The target is an anti-sigma factor antagonist from Solirubrobacterales. Its binding site spans helical segments and neighbouring loops, and combines hydrophobic side chains with polar and charged ones. The binder is an antibody Fv, comprising the variable domains of a heavy chain (HC) and a light chain (LC). All structures and effects on binding described here are computed by a predictive model, and none is measured experimentally.

Target sequence: MDANPIVLDETAGDVVVVVVEGEHDIYTAPTLRERLDEALGRGGGIVVDLTAATFVDSSVLGALLDARRRAIEAGQGYVVCVGDAVEPGVQRILDITGLVPVLPVLQGREEAITAARSSNGTSE

Starting design: VH: EVTLKESGPALVKPTQTLTLTCTFSGFSLSTYGIRVGWIRQPPGKALEWLANINYFDRKAYNPSLKNRLTISKDTSKNQVVLTMTNMDPVDTATYYCARTYYFIIDVWGQGTMVTVSS VL: DIQMTQSPSSLSASVGDRVTITCLASEDIYVFLAWYQQKPGKAPKLLIYAAPKLESGVPSRFSGSGSGTDYTLTISSLQPEDFATYYCQQVHSYPWTFGGGTKVEIK

Backbone model:
């Protein structure tokens, strides 16, 4: 049985949403890195959407942080988002690591798209 | 109170297969973020992480030992089992069972010393 | 694999001394660094997780700092019970790897 999918949603045009559904760990981190590489290659803003994620671990957060560094270096906006109710398997690791202000993590996909779009090409 | 206890043979001959059982109490593998795994420490040397497993049978192995290690669980008995094939004297170590909460190894068993010699 | 280089390998100190132990990662590990204390014949005990966060029940004289590749464990005023071996560990990527250890001995 395959792990839950990681899919690029390009319907926002100038912002690519990387949709992460279900449980993710060392088994899926390589696939996540490939999807993030694709998103970075688009040259626009990036949103990583964890709304449908039920579990993430340090290898997943590491991939997100590596992509953040690359996005900053390229002047691309980069935002992670969660939904109204965050699954315990996601909320807890964000709390333990203190990464909400760092990534950053915003609530809501539309708010995250707006933030990523606003930050794109203006990164200092 | 959270406890983990390792059991298995203290002496193993070269080429034999080692089987170690970790019996734990005070927590359930079904709690989100929990893994149980194994770390070893050769006498007087540094710690080496071996493997872990979660409730959903997601496993991670040290790639330098991957062909020799198998980790499994029996949730009804609160047990995690490590099997290591083709034992060699360099595998002589104290083997620890440990609980991981997300990425934090927060509780360790007392360890069991395994000597590999002819 | 991420290599963890810990220094010094040993040190001698007196009660009341400030002790600093360093750990260098071969690549950025962000916050995914833990510190353990191990006394002879005992299992390691978690001191610090997520780089600077102190585990419950650990005395406040222990602190962790650092980011990127450079991390430090500090004992602000060494106590008799602190003579032990200390290990750093990265938990950024599998395989999780430990530093070689620092033995803190009484002077």
């Amino acid at each position: 049985m395959d792990a839950n999918p990681i899919v690029l949603d390009e319907t926002a045009g100038d912002v690519v949403v990387v949709v992460v559904e279900g449980e993710h760990d060392i088994y899926t981190a390589p696939t996540l890195r490939e999807r993030l590489d694709e998103a970075l290659g688009r040259g626009g803003g990036i949103v990583v959407d964890l709304t449908a994620a039920t579990f993430v671990d340090s290898s997943v957060l590491g991939a997100l942080l590596d992509a953040r560094r690359r996005a900053i270096e390229a002047g691309q906006g980069y935002v992670v988002c969660v939904g109204d109710a965050v699954e315990p398997g996601v909320q807890r690791i964000l709390d333990i690591t203190g990464l909400v202000p760092v990534l950053p993590v915003l609530q809501g996909r539309e708010e995250a798209i707006t933030a990523a779009r606003s930050s794109n090409g203006t990164s200092e | 109170e959270v406890t983990l206890k390792e059991s298995g043979p203290a002496l193993v001959k070269p080429t034999q297969t080692l089987t170690l059982t970790c019996t734990f109490s005070g927590f359930s593998l079904s709690t989100y973020g929990i893994r149980v795994g194994w770390i070893r420490q050769p006498p007087g040397k540094a710690l080496e992480w071996l493997a872990n497993i979660n409730y959903f049978d997601r496993k991670a192995y040290n790639p330098s030992l991957k062909n020799r290690l198998t980790i499994s669980k029996d949730t009804s008995k609160n047990q995690v089992v490590l099997t290591m094939t083709n034992m060699d004297p360099v595998d002589t170590a104290t083997y620890y069972c440990a609980r991981t909460y997300y990425f934090i190894i927060d509780v360790w068993g007392q360890g069991t010393m395994v000597t590999v010699s002819s | 694999d991420i290599q963890m280089t810990q220094s010094p390998s040993s040190l001698s100190a007196s009660v009341g001394d400030r002790v600093t132990i360093t750990c260098l990662a071969s690549e950025d590990i962000y916050v995914f660094l833990a510190w353990y204390q191990q006394k002879p014949g005992k299992a390691p005990k978690l001191l610090i997780y997520a780089a600077p966060k102190l585990e419950s029940g650990v005395p406040s004289r222990f602190s962790g700092s650092g980011s990127g590749t450079d991390y430090t464990l500090t004992i602000s005023s060494l106590q008799p019970e602190d003579f032990a071996t200390y290990y750093c560990q990265q938990v950024h990527s599998y395989p999780w790897t430990f530093g070689g250890g620092t033995k803190v001995e009484i002077k």

Numbering is sequential along each chain rather than by an antibody scheme. Antibody residues carry the prefix HC or LC, and unprefixed residues belong to the target. In the starting complex, CDR-H3 lies against the target's helical stretch from P88 to T97, CDR-H2 meets the loop from E23 to Y27, and the LC contacts include the helix from S58 to D66. Each variant is made from, and compared with, the best design so far, termed the incumbent.

## Variant 1: LC Y30K

With LC Y30K, in CDR-L1, predicted binding is weaker than for the starting design. The tyrosine rests against L65 and D66 and hydrogen-bonds to both the side chain and the backbone of D66. Lysine could in principle pair with that aspartate, but the model yields no reliable geometry for it. A positive charge appears to be a poor substitute for the ring and its hydroxyl.

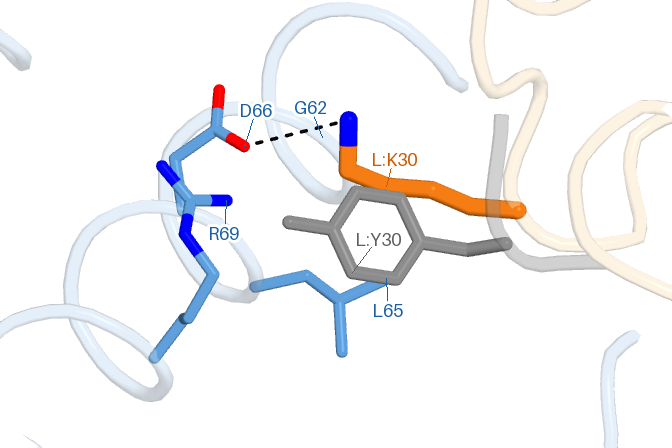
LC Y30K beside target G62, L65, D66 and R69, with the old side chain in gray, the new one in orange and target residues in blue. The close-ups each come from a single predicted structure, whose polar contacts are dashed; the text counts only contacts that most of the models share.

## Variant 2: LC H92L

LC H92L, in CDR-L3, scores far above the starting design and becomes the incumbent. The histidine only grazes R33, S58, S59 and G62, whereas the leucine makes a backbone hydrogen bond to S58. Because this bond uses the main chain, leucine probably acts indirectly, by settling the loop against the start of the target helix.

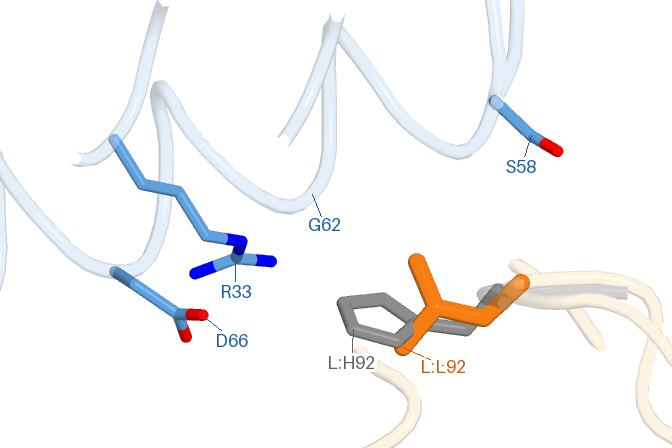
LC H92L with target R33, S58, G62 and D66.

## Variant 3: LC V31Y

The modelled interaction gets much weaker with LC V31Y. This CDR-L1 valine sits against T97, and the tyrosine variant cannot be placed with confidence. A large aromatic ring may simply not fit where a short, branched side chain does.

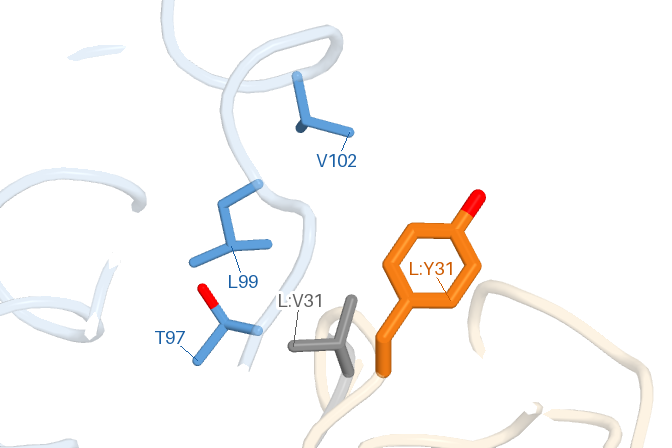
LC V31Y near target T97, L99 and V102.

## Variant 4: LC F32W

LC F32W scores far below the incumbent. The phenylalanine, also in CDR-L1, contacts S58, L61 and T97, bridging two helical segments of the target. No dependable structure emerges for tryptophan, although its larger double ring is plausibly too bulky for the space between them.

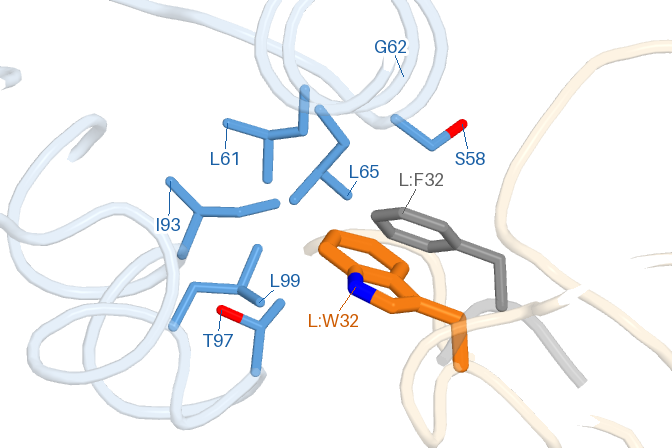
LC F32W among target residues including S58, L61, L65 and T97.

## Variant 5: LC L92Q

Predicted binding is weaker with LC L92Q, so leucine stays. The backbone hydrogen bond to S58 gives way to marginal contact with R33, S58, S59 and G62, much as with histidine, and LC Y30 loses its hydrogen bond to D66. Glutamine has the same backbone atoms as leucine, which suggests that the side chain influences how this loop and its neighbour sit.

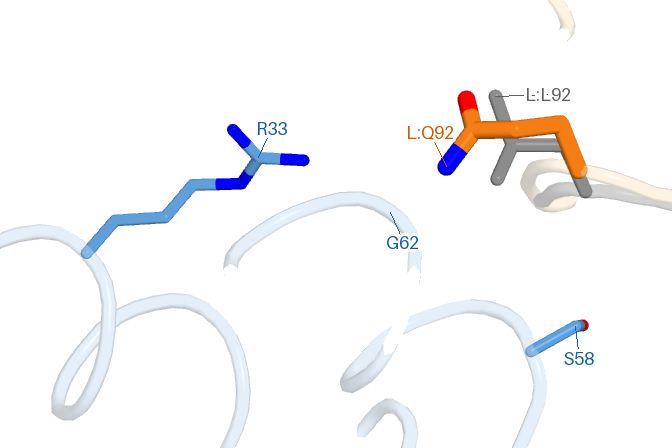
LC L92Q alongside target R33, S58 and G62.

## Variant 6: LC Y49M

The framework mutation LC Y49M makes the modelled interaction much weaker. Tyrosine leans on I96, which methionine scarcely reaches. HC Y101 also loses its packing against I96, LC V31 its packing against T97, and LC Y30 its hydrogen bond to D66. A new bond from HC Y102 to the G89 backbone does not make up the difference. The rigid ring seems to support the fit of both chains.

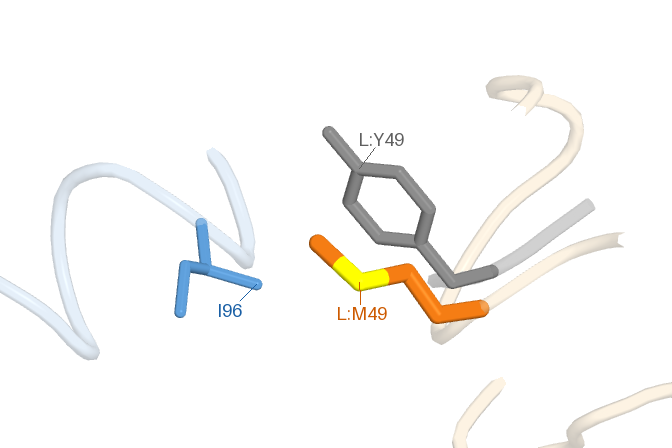
LC Y49M next to target I96.

## Variant 7: HC R58E

HC R58E, in CDR-H2, scores far below the incumbent. Arginine lies against D25 and forms a salt bridge with it, while the arrangement of the glutamate variant is uncertain. Reversing the charge rules out that bridge and probably adds repulsion from a loop that carries both E23 and D25.

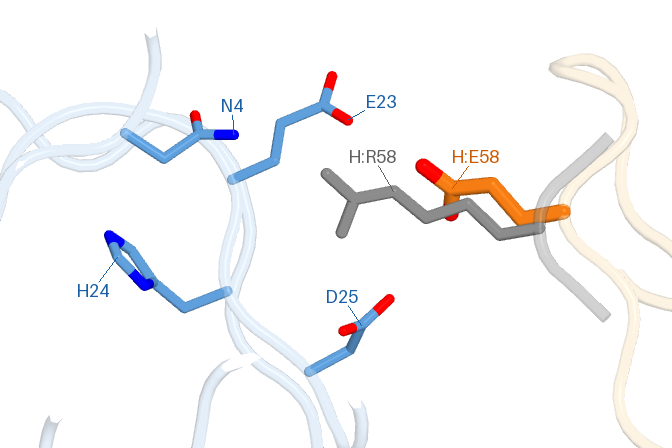
HC R58E with target N4, E23, H24 and D25.

## Variant 8: LC F32Y

For LC F32Y, predicted binding is much weaker. The mutation adds only a hydroxyl to the ring that meets S58, L61 and T97, yet the model no longer settles on a trustworthy pose. Together with the tryptophan result, this suggests a snug site that tolerates neither extra bulk nor a buried polar group.

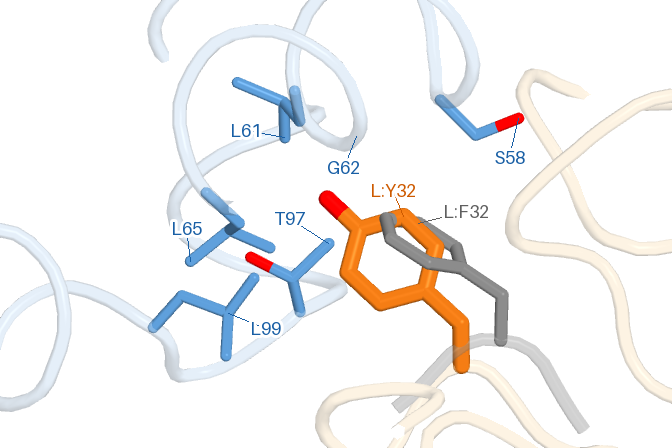
LC F32Y among target S58, L61, G62, L65, T97 and L99.

## Variant 9: HC F103Y

With HC F103Y, in CDR-H3, the modelled interaction gets much weaker. Phenylalanine nestles among S58, I93, I96 and T97, and contacts for tyrosine cannot be assigned reliably. By inference, its hydroxyl either collides with this largely nonpolar patch or is stripped of water without finding a partner.

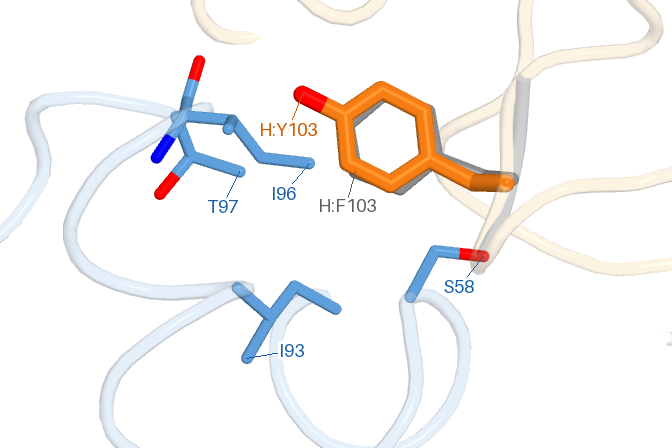
HC F103Y beside target S58, I93, I96 and T97.

## Variant 10: HC F103M

HC F103M scores below the incumbent. Methionine remains hydrophobic but merely brushes I96 and T97, and the packing against S58 and I93 is gone. The penalty is smaller than for tyrosine, perhaps because a flexible chain can adapt to the space even though it fills it less well than a phenyl ring.

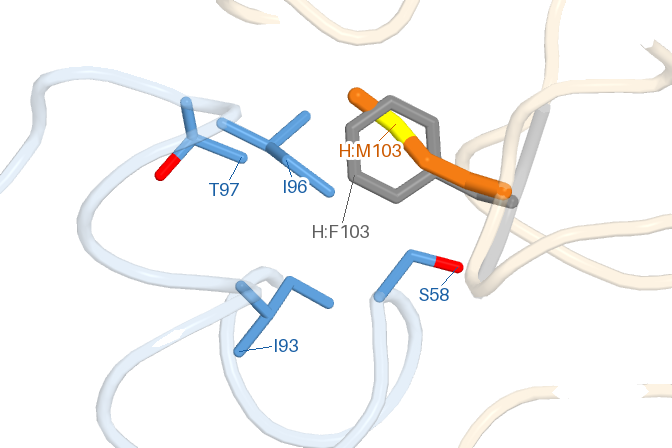
HC F103M with target S58, I93, I96 and T97.

## Variant 11: HC Y102S

Predicted binding is much weaker for HC Y102S. This CDR-H3 tyrosine covers F55, G89, R92, I93 and I96 and hydrogen-bonds to the P88 backbone. Serine makes only glancing contact with F55, R92 and I93, and the adjacent HC Y101 loses its bond to R92 and its packing against I96. New hydrogen bonds from HC N54 to E23 and from HC R58 to the E23 backbone apparently cannot replace so broad an aromatic contact.

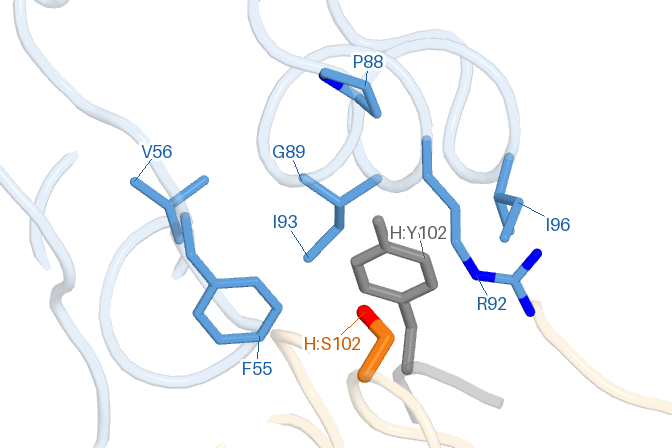
HC Y102S near target residues including F55, P88, R92, I93 and I96.

## Variant 12: LC V31M

LC V31M scores far below the incumbent. Valine's contact with T97 is well defined, whereas the methionine variant has no convincing placement. Both a rigid and a flexible longer side chain fare badly here, pointing to limited room as the likely constraint.

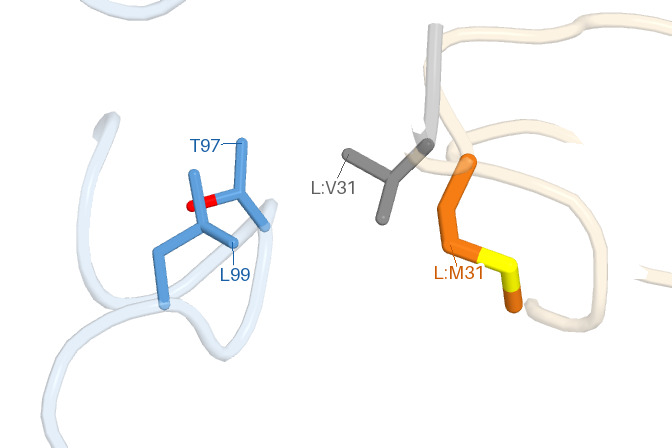
LC V31M next to target T97 and L99.

## Variant 13: LC V91A

The modelled interaction gets stronger with LC V91A, making LC H92L + LC V91A the incumbent. Valine and alanine form the same backbone hydrogen bond to S58, so the contacts do not explain the gain. One possibility is that a smaller side chain eases packing around CDR-L3 within the antibody.

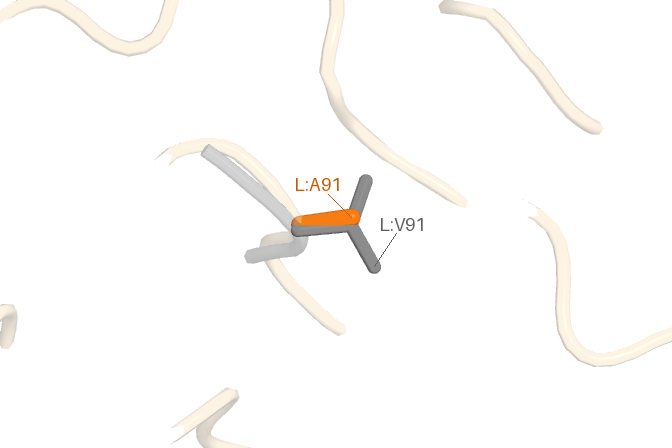
LC V91A, with no target residue close enough to be drawn.

## Variant 14: HC Y102Q

With HC Y102Q, predicted binding is much weaker. Glutamine still packs against I96, but gives up tyrosine's packing with F55, G89, R92 and I93 and its bond to the P88 backbone. HC R58 gains a salt bridge to E23 without rescuing the variant. As with serine, a polar side chain seems unable to stand in for the flat face of the ring.

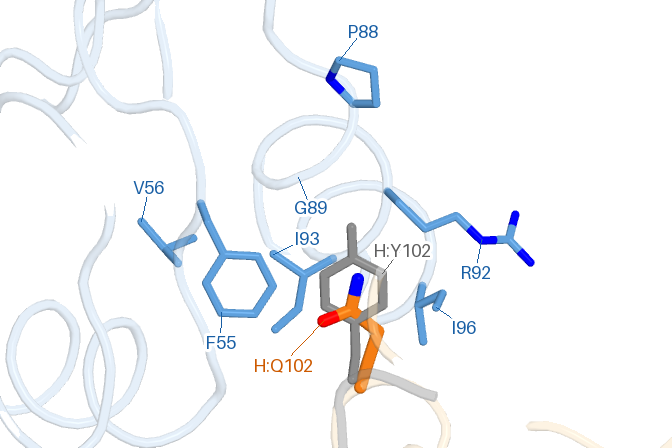
HC Y102Q among target residues including F55, P88, G89, R92 and I96.

## Variant 15: LC L92Y

LC L92Y scores far below the incumbent. Tyrosine rests on G62 and HC F56 gains packing against E23, but the backbone hydrogen bond to S58 disappears. Of the residues tried here, only leucine supports that bond, suggesting that loop placement matters more than added side-chain contact.

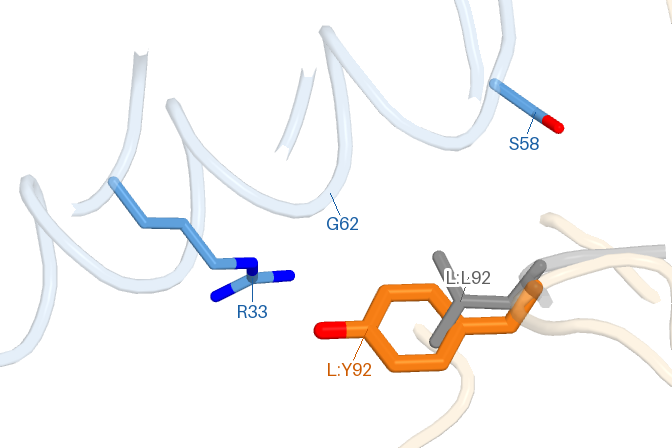
LC L92Y beside target R33, S58 and G62.

## Variant 16: HC F56K

HC F56K, in CDR-H2, leaves predicted binding essentially unchanged and is not carried forward. In the incumbent, phenylalanine hardly reaches E23, whereas lysine packs against it and forms a salt bridge. Meanwhile, HC Y32 loses its packing against G89 and HC Y102 its bond to the P88 backbone. These changes may cancel, or the salt bridge may be worth little in competition with water.

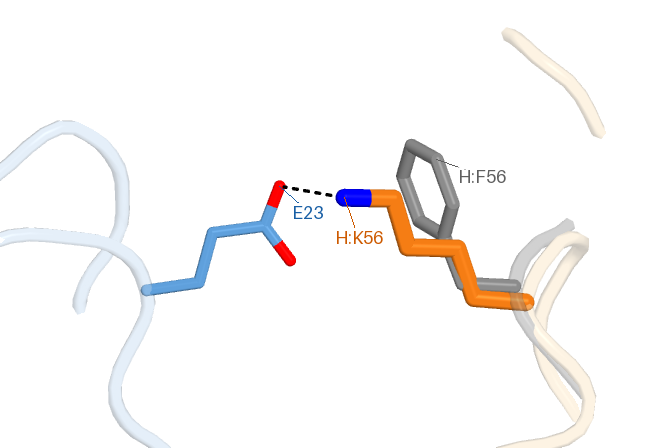
HC F56K next to target E23.

## Variant 17: HC Y32S

HC Y32S, in CDR-H1, scores above the incumbent and is retained. Tyrosine lies against G89, while serine only skims F55 and G89. HC R58 also loses its packing against D25, although their salt bridge persists. These contacts do not account for the improvement. Conceivably, the smaller residue leaves more room for HC Y102, which uses the same part of the target.

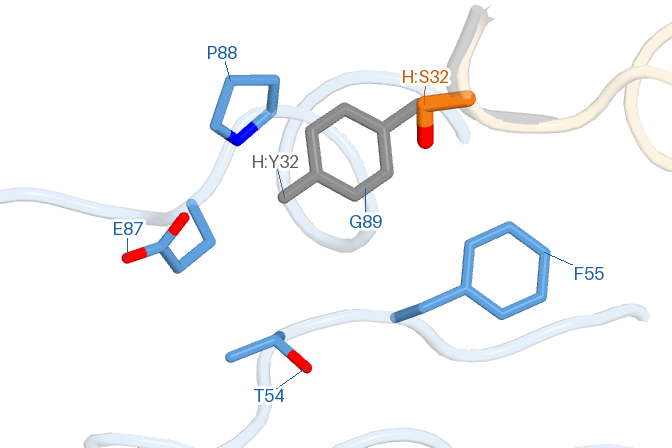
HC Y32S with target T54, F55, E87, P88 and G89.

## Final design and target preferences

The best design overall is LC H92L + LC V91A + HC Y32S. It scores far above the starting design, and its interface is predicted with confidence.

Final design: VH: EVTLKESGPALVKPTQTLTLTCTFSGFSLSTSGIRVGWIRQPPGKALEWLANINYFDRKAYNPSLKNRLTISKDTSKNQVVLTMTNMDPVDTATYYCARTYYFIIDVWGQGTMVTVSS VL: DIQMTQSPSSLSASVGDRVTITCLASEDIYVFLAWYQQKPGKAPKLLIYAAPKLESGVPSRFSGSGSGTDYTLTISSLQPEDFATYYCQQALSYPWTFGGGTKVEIK

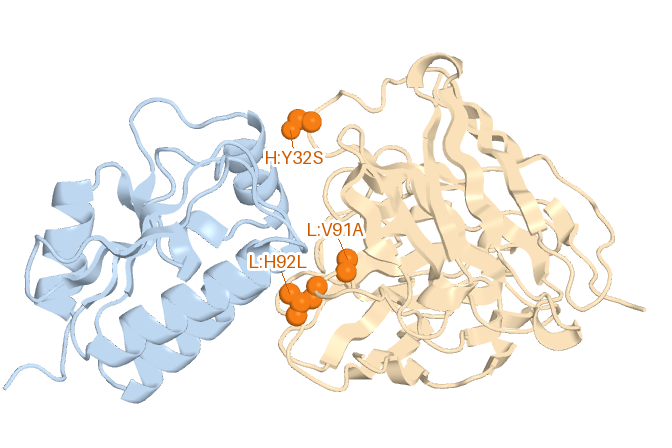
The whole final complex, with the target in pale blue, the binder in pale orange and the side chains that differ from the start as orange spheres.

The predictions favor a closely fitted aromatic core over the target's helices. They call for tyrosine at HC 102, spanning F55 and the stretch from G89 to I96, and for tyrosine at LC 49, against I96. Phenylalanine is preferred at both HC 103 and LC 32, between S58 and T97, with a compact valine beside it at LC 31.

Around this core, the model prefers arginine at HC 58 opposite D25 and tyrosine at LC 30 against L65 and D66. In CDR-L3 it favors alanine at LC 91 and leucine at LC 92, both of which bond to S58 through their backbones. A small serine is preferred to tyrosine at HC 32, while HC 56 accepts either phenylalanine or lysine.

The predictions argue against enlarging LC 31 or LC 32, adding a hydroxyl to either core phenylalanine, replacing the core rings with small or flexible side chains, and placing a negative charge opposite D25. In these variants, new polar contacts with E23 do not compensate for lost aromatic packing.